The target is a bacterial stress-response A/B barrel domain-containing protein.

Target sequence: MVHHIVMWKFKPEIEEERKADLKKDMEANLSSLIGKVPGLLSVSFVSEPFASSTHDMALVTTFEKAEDIKAYSAHPEHVKVADIYVRPFVTERACLDYRD

Starting nanobody, numbered sequentially along the chain: QVQLQESGGGLVQAGGSLRLSCAASGRTSGIDLTGWYRQAPGKEREFVATITSDGTTDYADSVKGRFTISRDNAKNTVYLQMNSLKPEDTAVYYCAAYELERNGALSTSRIRGDYWGQGTQVTVSS

This is the structural model for those sequences.
Amino acid sequence: MVHHIVMWKFKPEIEEERKADLKKDMEANLSSLIGKVPGLLSVSFVSEPFASSTHDMALVTTFEKAEDIKAYSAHPEHVKVADIYVRPFVTERACLDYRD
Amino acid sequence: QVQLQESGGGLVQAGGSLRLSCAASGRTSGIDLTGWYRQAPGKEREFVATITSDGTTDYADSVKGRFTISRDNAKNTVYLQMNSLKPEDTAVYYCAAYELERNGALSTSRIRGDYWGQGTQVTVSS
């Protein structure tokens, strides 16, 4: 099983009162990719990190094969979700991919 | 039900400027945001800029400070003013418009529909 983990911070210009709703949209739309993107097995979105965290949110996904990660990144449904709900609002992306 | 037509592309020297236009026709009242995307040869399509119906704008880091998105509601047209152009800005630029469906009970939205133009070529010579 292959794991793809991504963390982000909100961009500094994002107002605090917007953040909860933005994360709800991110979670709902990223989770909806199950069944649309071949090889994507699970989606979990971390929206309420503890104060000890360095980042504001995380996406934890699993895939059948390592090559499925690149196919997921380029998949039209993923690109649409990322471009509308994620990329405009986040910065400091960190990514860890591994097989267990 | 929405048609988008890009214009304003062309060949320009590095450091130059272009203004792209995206004219929308058809059932445009349902559009929640409009954006510009670009695709260079051999690369995946990438986000450039968006503008919401209430005028909120966002930009990719690579174009921030150089590109400005704007809207003329009377003409149903969205513009991308591109200044200080670089060779790496060479791409086909696409206009896209999105309809969102809001779920007030959950304070969420989802993409109900998307519309795309055919693209306009921008070539920046060194």
């Amino acid at each position: 099983m292959v794991h793809h983990i991504v963390m982000w911070k909100f961009k500094p210009e994002i107002e605090e009162e917007r953040k909860a709703d933005l994360k709800k949209d991110m979670e709902a739309n990223l989770s909806s990719l199950i069944g649309k993107v071949p090889g994507l097995l699970s989606v979990s979105f971390v929206s309420e990190p503890f104060a000890s965290s360095t980042h504001d949110m995380a996406l934890v996904t699993t895939f059948e094969k390592a090559e499925d990660i690149k196919a997921y990144s380029a998949h039209p449904e993923h690109v649409k979700v990322a471009d509308i709900y994620v990329r405009p609002f986040v910065t400091e992306r960190a990514c860890l991919d591994y097989r267990d | 039900q929405v048609q988008l037509q890009e214009s304003g592309g062309g060949l320009v020297q590095a450091g130059g400027s272009l203004r792209l236009s995206c004219a929308a026709s058809g059932r445009t009242s349902g559009i929640d945001l409009t954006g510009w995307y670009r695709q260079a040869p051999g690369k995946e399509r990438e986000f450039v800029a968006t503008i919401t119906s209430d005028g909120t704008t966002d930009y990719a880091d690579s174009v921030k400070g150089r590109f400005t998105i704007s809207r003329d509601n009377a003409k149903n047209t969205v513009y991308l003013q591109m200044n200080s152009l670089k060779p790496e800005d060479t791409a086909v630029y696409y206009c896209a418009a999105y309809e969102l469906e809001r779920n007030g009970a959950l304070s969420t939205s989802r993409i109900r529909g998307d519309y795309w133009g055919q693209g306009t070529q921008v070539t920046v010579s060194s």

All structures and changes in binding described here are computed predictions, not measurements.

What happens with T52->E, a swap at a position in the binder's CDR2 loop that has no lasting contact with the target? Predicted affinity decreases sharply, and the starting design remains the current lead. The candidate cannot be placed reliably on the target, so contacts do not explain the loss.

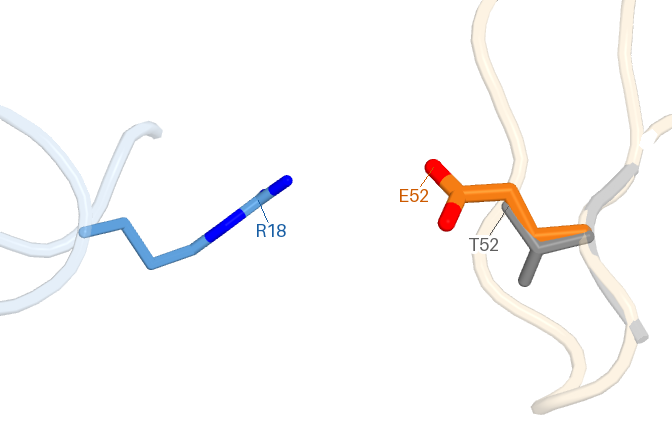
T52->E beside target R18, with the old side chain in gray, the new one in orange and target residues in blue. These views use one predicted model apiece and draw its polar contacts as dashes; some don't hold up in repeat predictions, and the text doesn't count them.

In CDR3, binder L100 only grazes target Y85, so how does L100->N fare? It is predicted to be strongly deleterious, and no dependable bound structure emerges. Leucine may help shape the loop in a way that a small polar amide cannot.

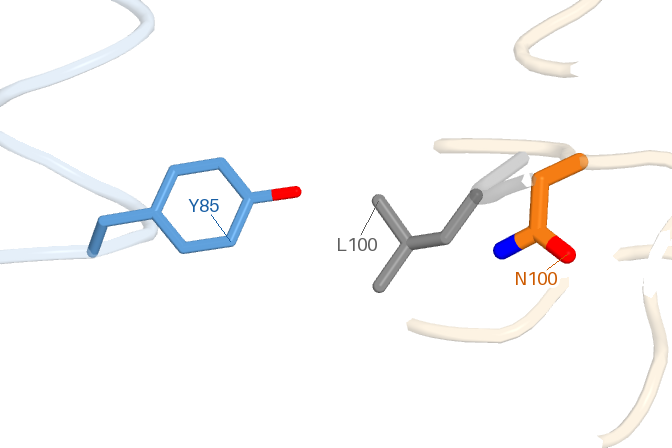
L100->N next to target Y85.

What of D58->S/Y98->T, where binder D58 brushes target P88 and binder Y98 rests against target K80 and I84? This candidate is expected to be a weaker binder. Its placement is uncertain. Threonine probably covers less of the target than an aromatic ring does, although either swap could be responsible.

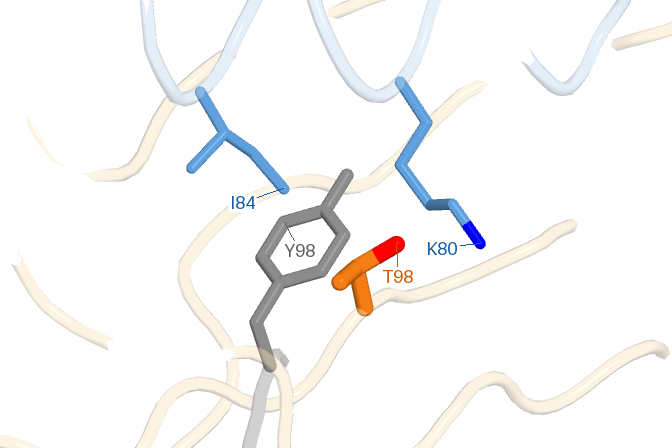
Y98->T with target K80 and I84.

Binder I111 nestles among target K80, V81, I84 and Y85, while binder D114 forms a salt bridge with that same lysine. What does I111->L/D114->Y do? It brings a large predicted loss, with no well-defined binding mode. Leucine branches at a different carbon and tyrosine has no negative charge, so both fit and charge pairing may suffer.

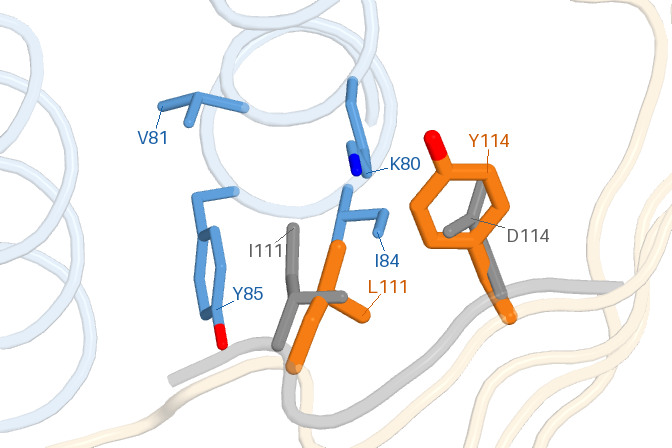
I111->L/D114->Y among target K80, V81, I84 and Y85.

How does D58->Q/L106->V turn out, given that these binder residues only skim target P88 and K24, respectively? Predicted affinity decreases greatly. The complex cannot be modelled with confidence, and such faint original contacts offer no clear explanation.

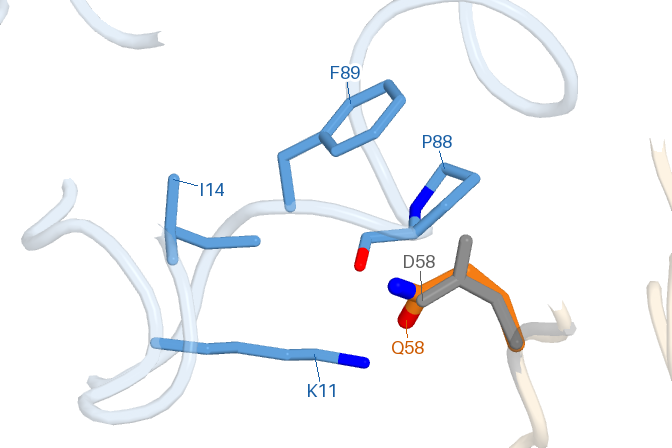
D58->Q with target K11, I14, P88 and F89.

Binder Y98 lies against target K80 and I84, and binder T108 against target K24. What follows when Y98->W/T108->R enlarges both? The pair is predicted to be deleterious, and the bound geometry is unresolved. Arginine might be repelled by target K24, or tryptophan might be too bulky.

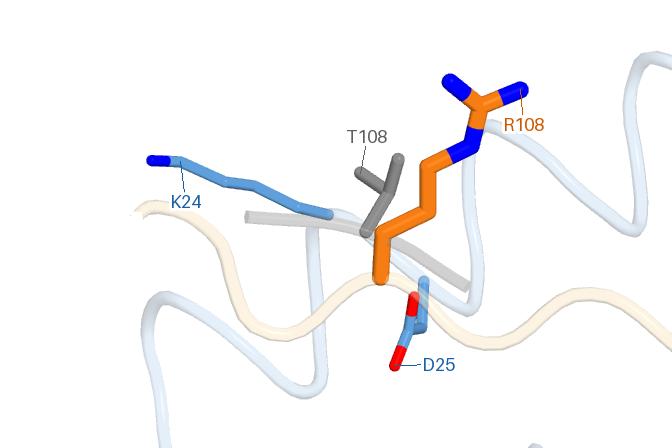
T108->R near target K24 and D25.

What if D58->N/D114->A removes two binder charges, one at the edge of target P88 and one paired with target K80? The candidate is expected to be a much weaker binder. No trustworthy placement is found. Alanine cannot keep the salt bridge, which is a plausible cause, though its effect is not isolated.

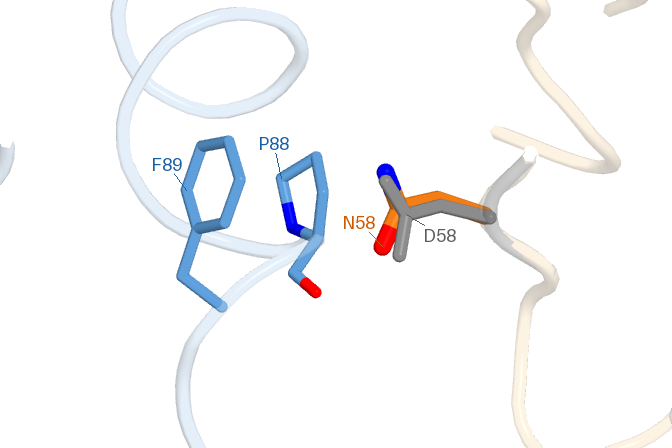
D58->N beside target P88 and F89.

Binder D58 lightly touches target P88, and binder I111 sits in the patch around target V81 and I84. Where does D58->L/I111->V lead? It leads to a large predicted loss and an uncertain complex. Valine, one carbon smaller than isoleucine, may underfill the patch, but the new leucine could contribute too.

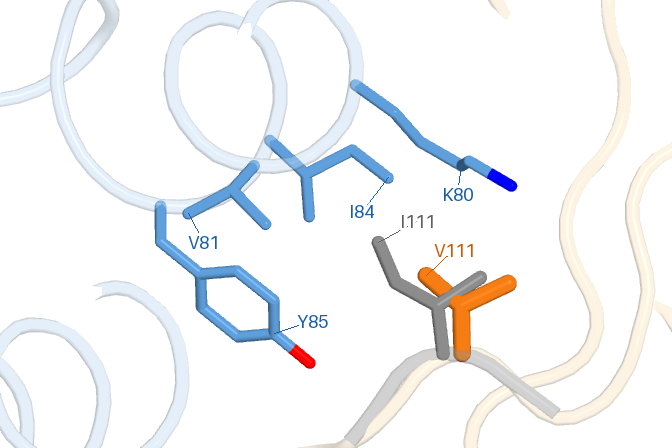
I111->V with target K80, V81, I84 and Y85.

What about L100->G/I111->K, which changes both the binder leucine grazing target Y85 and the isoleucine in that patch? This is predicted to be highly deleterious, with no credible bound arrangement. Lysine would put a charge against largely nonpolar surface, and glycine may loosen CDR3.

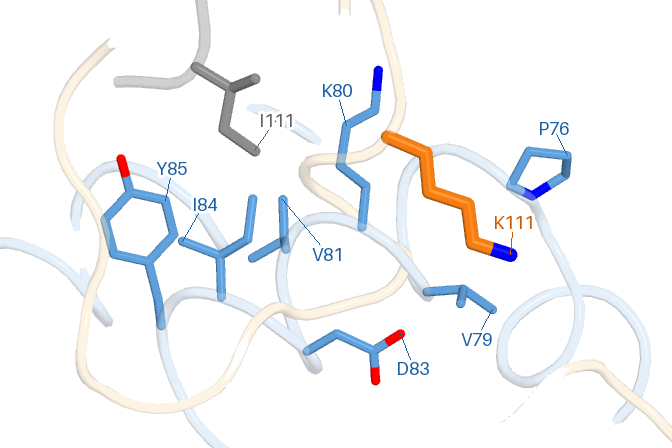
I111->K among target P76, V79, K80, V81, D83, I84 and Y85.

Still in the starting design, CDR3 residue S107 makes glancing contact with target D21, K24 and D25. What comes of S107->G? Predicted affinity increases, and this candidate becomes the current lead. The glycine only brushes target K24 and D25, so added contacts do not explain the gain. Its backbone freedom may help neighboring residues settle against the target helix.

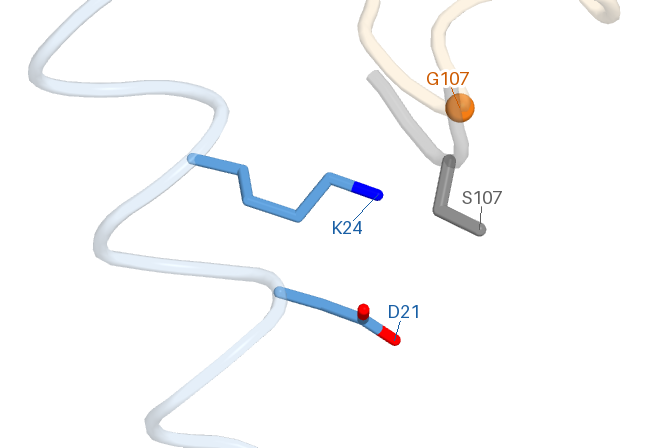
S107->G near target D21 and K24.

With G107 carried forward, what does T52->E/G104->P do at two binder positions that lack steady target contact? The result is a large predicted gain, and both swaps join the current lead. Binder E52 just reaches target R18, while P104 in CDR3 makes no lasting contact.

Elsewhere, binder R45 and D58 gain salt bridges with target D83 and R18, respectively, and binder F47 settles on target P88. Binder Y37 loses a hydrogen bond to target D83, and binder D58 leaves target K11 and P88. Since T52->E alone gives a large predicted loss in the starting design, its effect may depend on the rest of the binder. Proline might stiffen CDR3 in a useful shape, but neither swap can take sole credit.

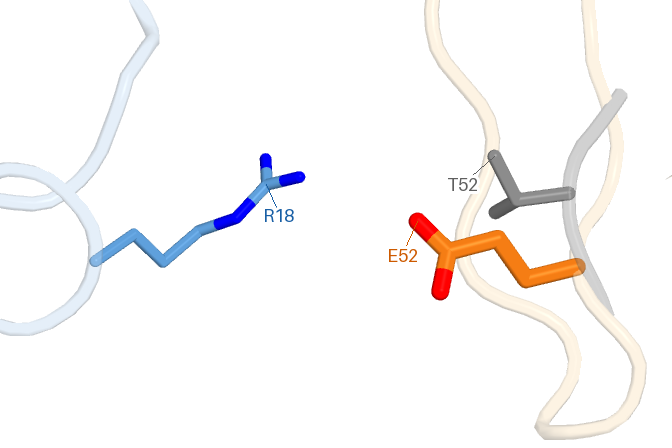
T52->E facing target R18.

Binder S109 hydrogen-bonds through its backbone to target D25, N29 and Y85, and through its hydroxyl to that tyrosine. How does S109->M compare? It is predicted to be neutral, so the current lead stays. The nanobody sits differently, with methionine against target S31 and I34 and a backbone hydrogen bond to target V43. The tie therefore says little about whether methionine suits the original site.

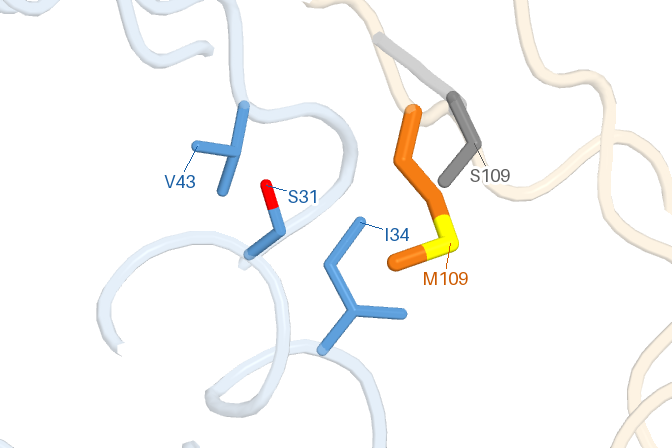
S109->M with target S31, I34 and V43.

What if T108->D/S109->H replaces that same serine along with binder T108, which rests on target K24 and A28? Predicted affinity decreases steeply. In a different binding mode, binder D108 hydrogen-bonds to target S44, while binder H109 bonds to target E27 and the backbone of V43 and leans on target S31. These contacts apparently fail to make up for the original fit of two small hydroxyl-bearing residues.

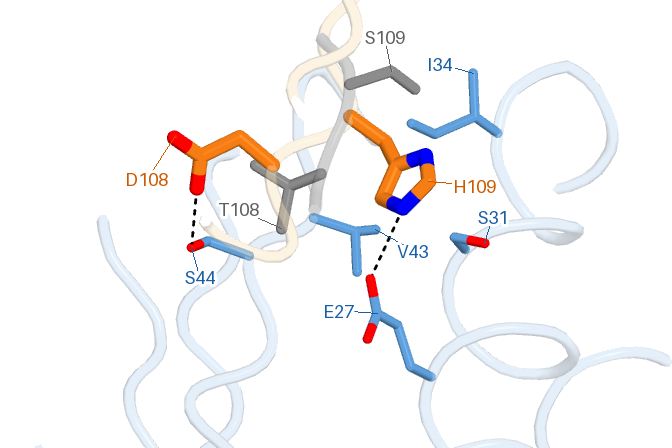
T108->D/S109->H with target E27, S31, I34, V43 and S44.

Binder L100 still only grazes target Y85, so what is the effect of L100->W? The candidate is expected to be a far weaker binder, and its position on the target is unclear. With both asparagine and tryptophan disfavored, the loop may depend on a nonpolar side chain of leucine's size.

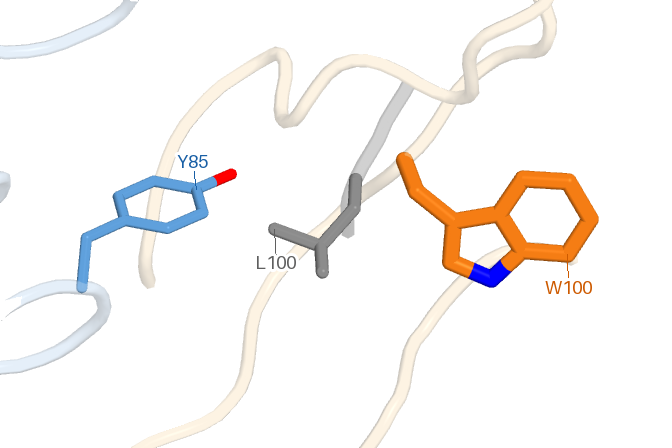
L100->W beside target Y85.

What does I111->L do by itself, at the binder position enclosed by target K80, V81, I84 and Y85? It is predicted to be strongly deleterious. The nanobody shifts, and the leucine lies against target L41, forming a backbone hydrogen bond with it. The salt bridges to target D83 and R18 disappear, as does the contact of binder F47 with target P88. Because the two side chains are isomers, shape seems to matter here beyond hydrophobicity.

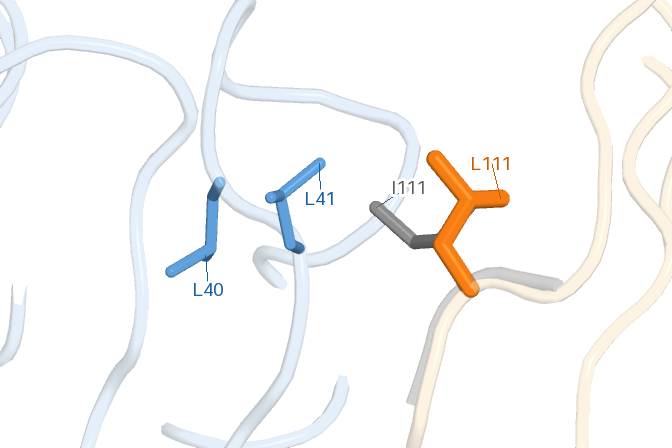
I111->L with target L40 and L41.

How does L100->Y/S109->K fare, replacing the binder's light touch on target Y85 and the serine bonded to target D25, N29 and Y85? It gives a predicted loss. The nanobody docks differently: its Y100 and K109 both contact target I34 and hydrogen-bond to the target backbone at I34 and S31, respectively. The lysine's backbone also pairs with target V43. Every large residue tried at binder position 109 accompanies such a move, suggesting limited room at the original site.

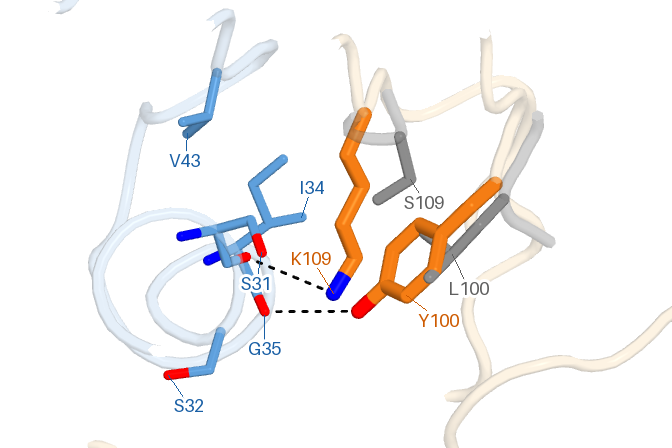
L100->Y/S109->K with target S31, S32, I34, G35 and V43.

In the current lead, binder D58 pairs with target R18 and lies against target F89, while binder S109 holds its hydrogen bonds. What results from D58->N/S109->T? The pair is predicted to be beneficial and is carried forward. Binder N58 rests on target P88 and F89. Binder T109 keeps the serine's bonds and adds a side-chain hydrogen bond to target D25.

In the framework, binder D61 gains a salt bridge with target K11 and escapes the like charge of target E13. Binder R45 loses its bridge to target D83, and binder K64 its close packing with target E13. Threonine may hold its hydroxyl in a better orientation, though the two swaps' contributions cannot be separated.

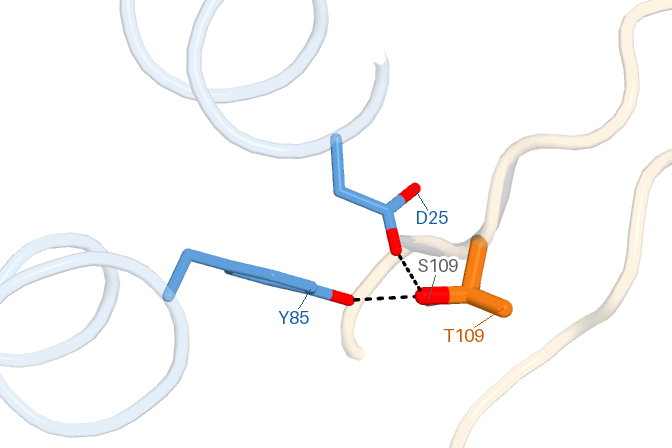
S109->T with target D25 and Y85.

Binder E52 now forms a salt bridge with target R18, and binder N58 covers target P88 and F89. What happens with E52->Q/N58->L? Predicted affinity decreases. Leucine keeps both packing partners, but glutamine hardly touches the arginine, making the missing charge pair the likelier cause.

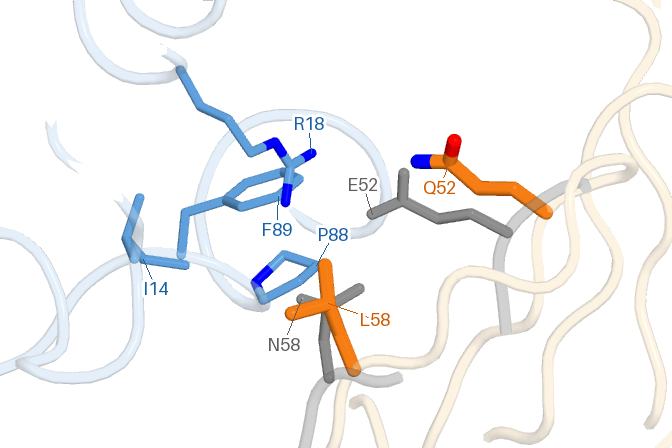
E52->Q/N58->L with target I14, R18, P88 and F89.

What if E52->Y puts an aromatic ring in place of the binder glutamate paired with target R18? A large predicted loss follows. The nanobody shifts, and the tyrosine hydrogen-bonds to the backbone of target D83 while lying against that residue and target P88. Binder Y37 and F47 leave target D83, R87 and P88, and the framework instead meets target A74 and P76. The ring probably costs both the salt bridge and the earlier framework fit.

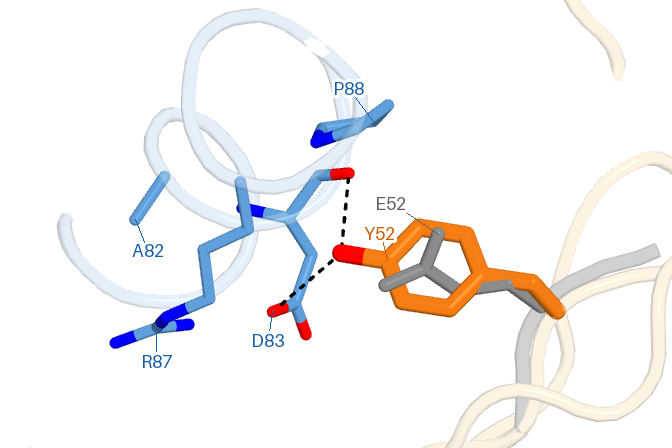
E52->Y with target A82, D83, R87 and P88.

The best design overall carries T52->E/D58->N/G104->P/S107->G/S109->T. It is expected to be a much stronger binder than the start, and its interface is modelled with confidence.

Final sequence: QVQLQESGGGLVQAGGSLRLSCAASGRTSGIDLTGWYRQAPGKEREFVATIESDGTTNYADSVKGRFTISRDNAKNTVYLQMNSLKPEDTAVYYCAAYELERNPALGTTRIRGDYWGQGTQVTVSS

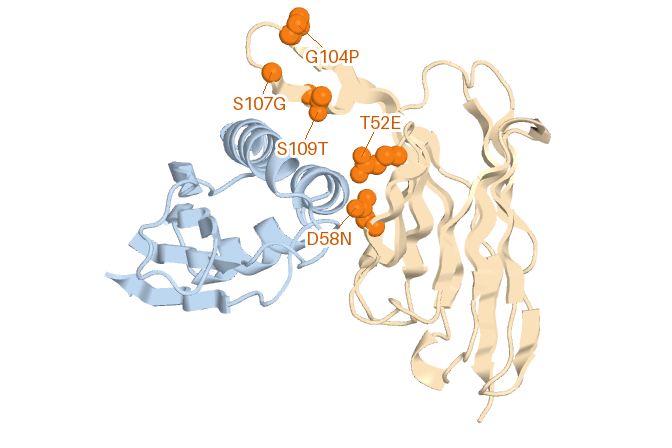
The whole final complex, with the target in pale blue, the binder in pale orange and side chains that differ from the start as orange spheres.

Against this target, the predictions favor a CDR3 closely fitted to the helices. Binder position 109 does best with a small hydroxyl-bearing residue, threonine in the best design, bonded to target D25, N29 and Y85. Position 111 favors isoleucine against target K80, V81, I84 and Y85. Around these, binder T108 meets target K24 and A28, binder Y98 covers target I84, and binder D114 pairs with target K80, although none of the three is tested alone. Binder L100, G107 and perhaps P104 seem to help through loop shape.

Outside CDR3, the favored arrangement has an acidic binder residue at 52 facing target R18, a choice supported only alongside P104 and G107. Binder N58 rests on target P88 and F89. The framework supplies aromatic Y37 and F47 against target D83, R87 and P88, and charged D61 and K64 opposite target K11 and E13.

The predictions argue against replacing binder I111, even with leucine, against asparagine or tryptophan at 100, and against giving up the salt bridges at 52 and 114. Large side chains at 109 come with a different binding mode and no predicted gain.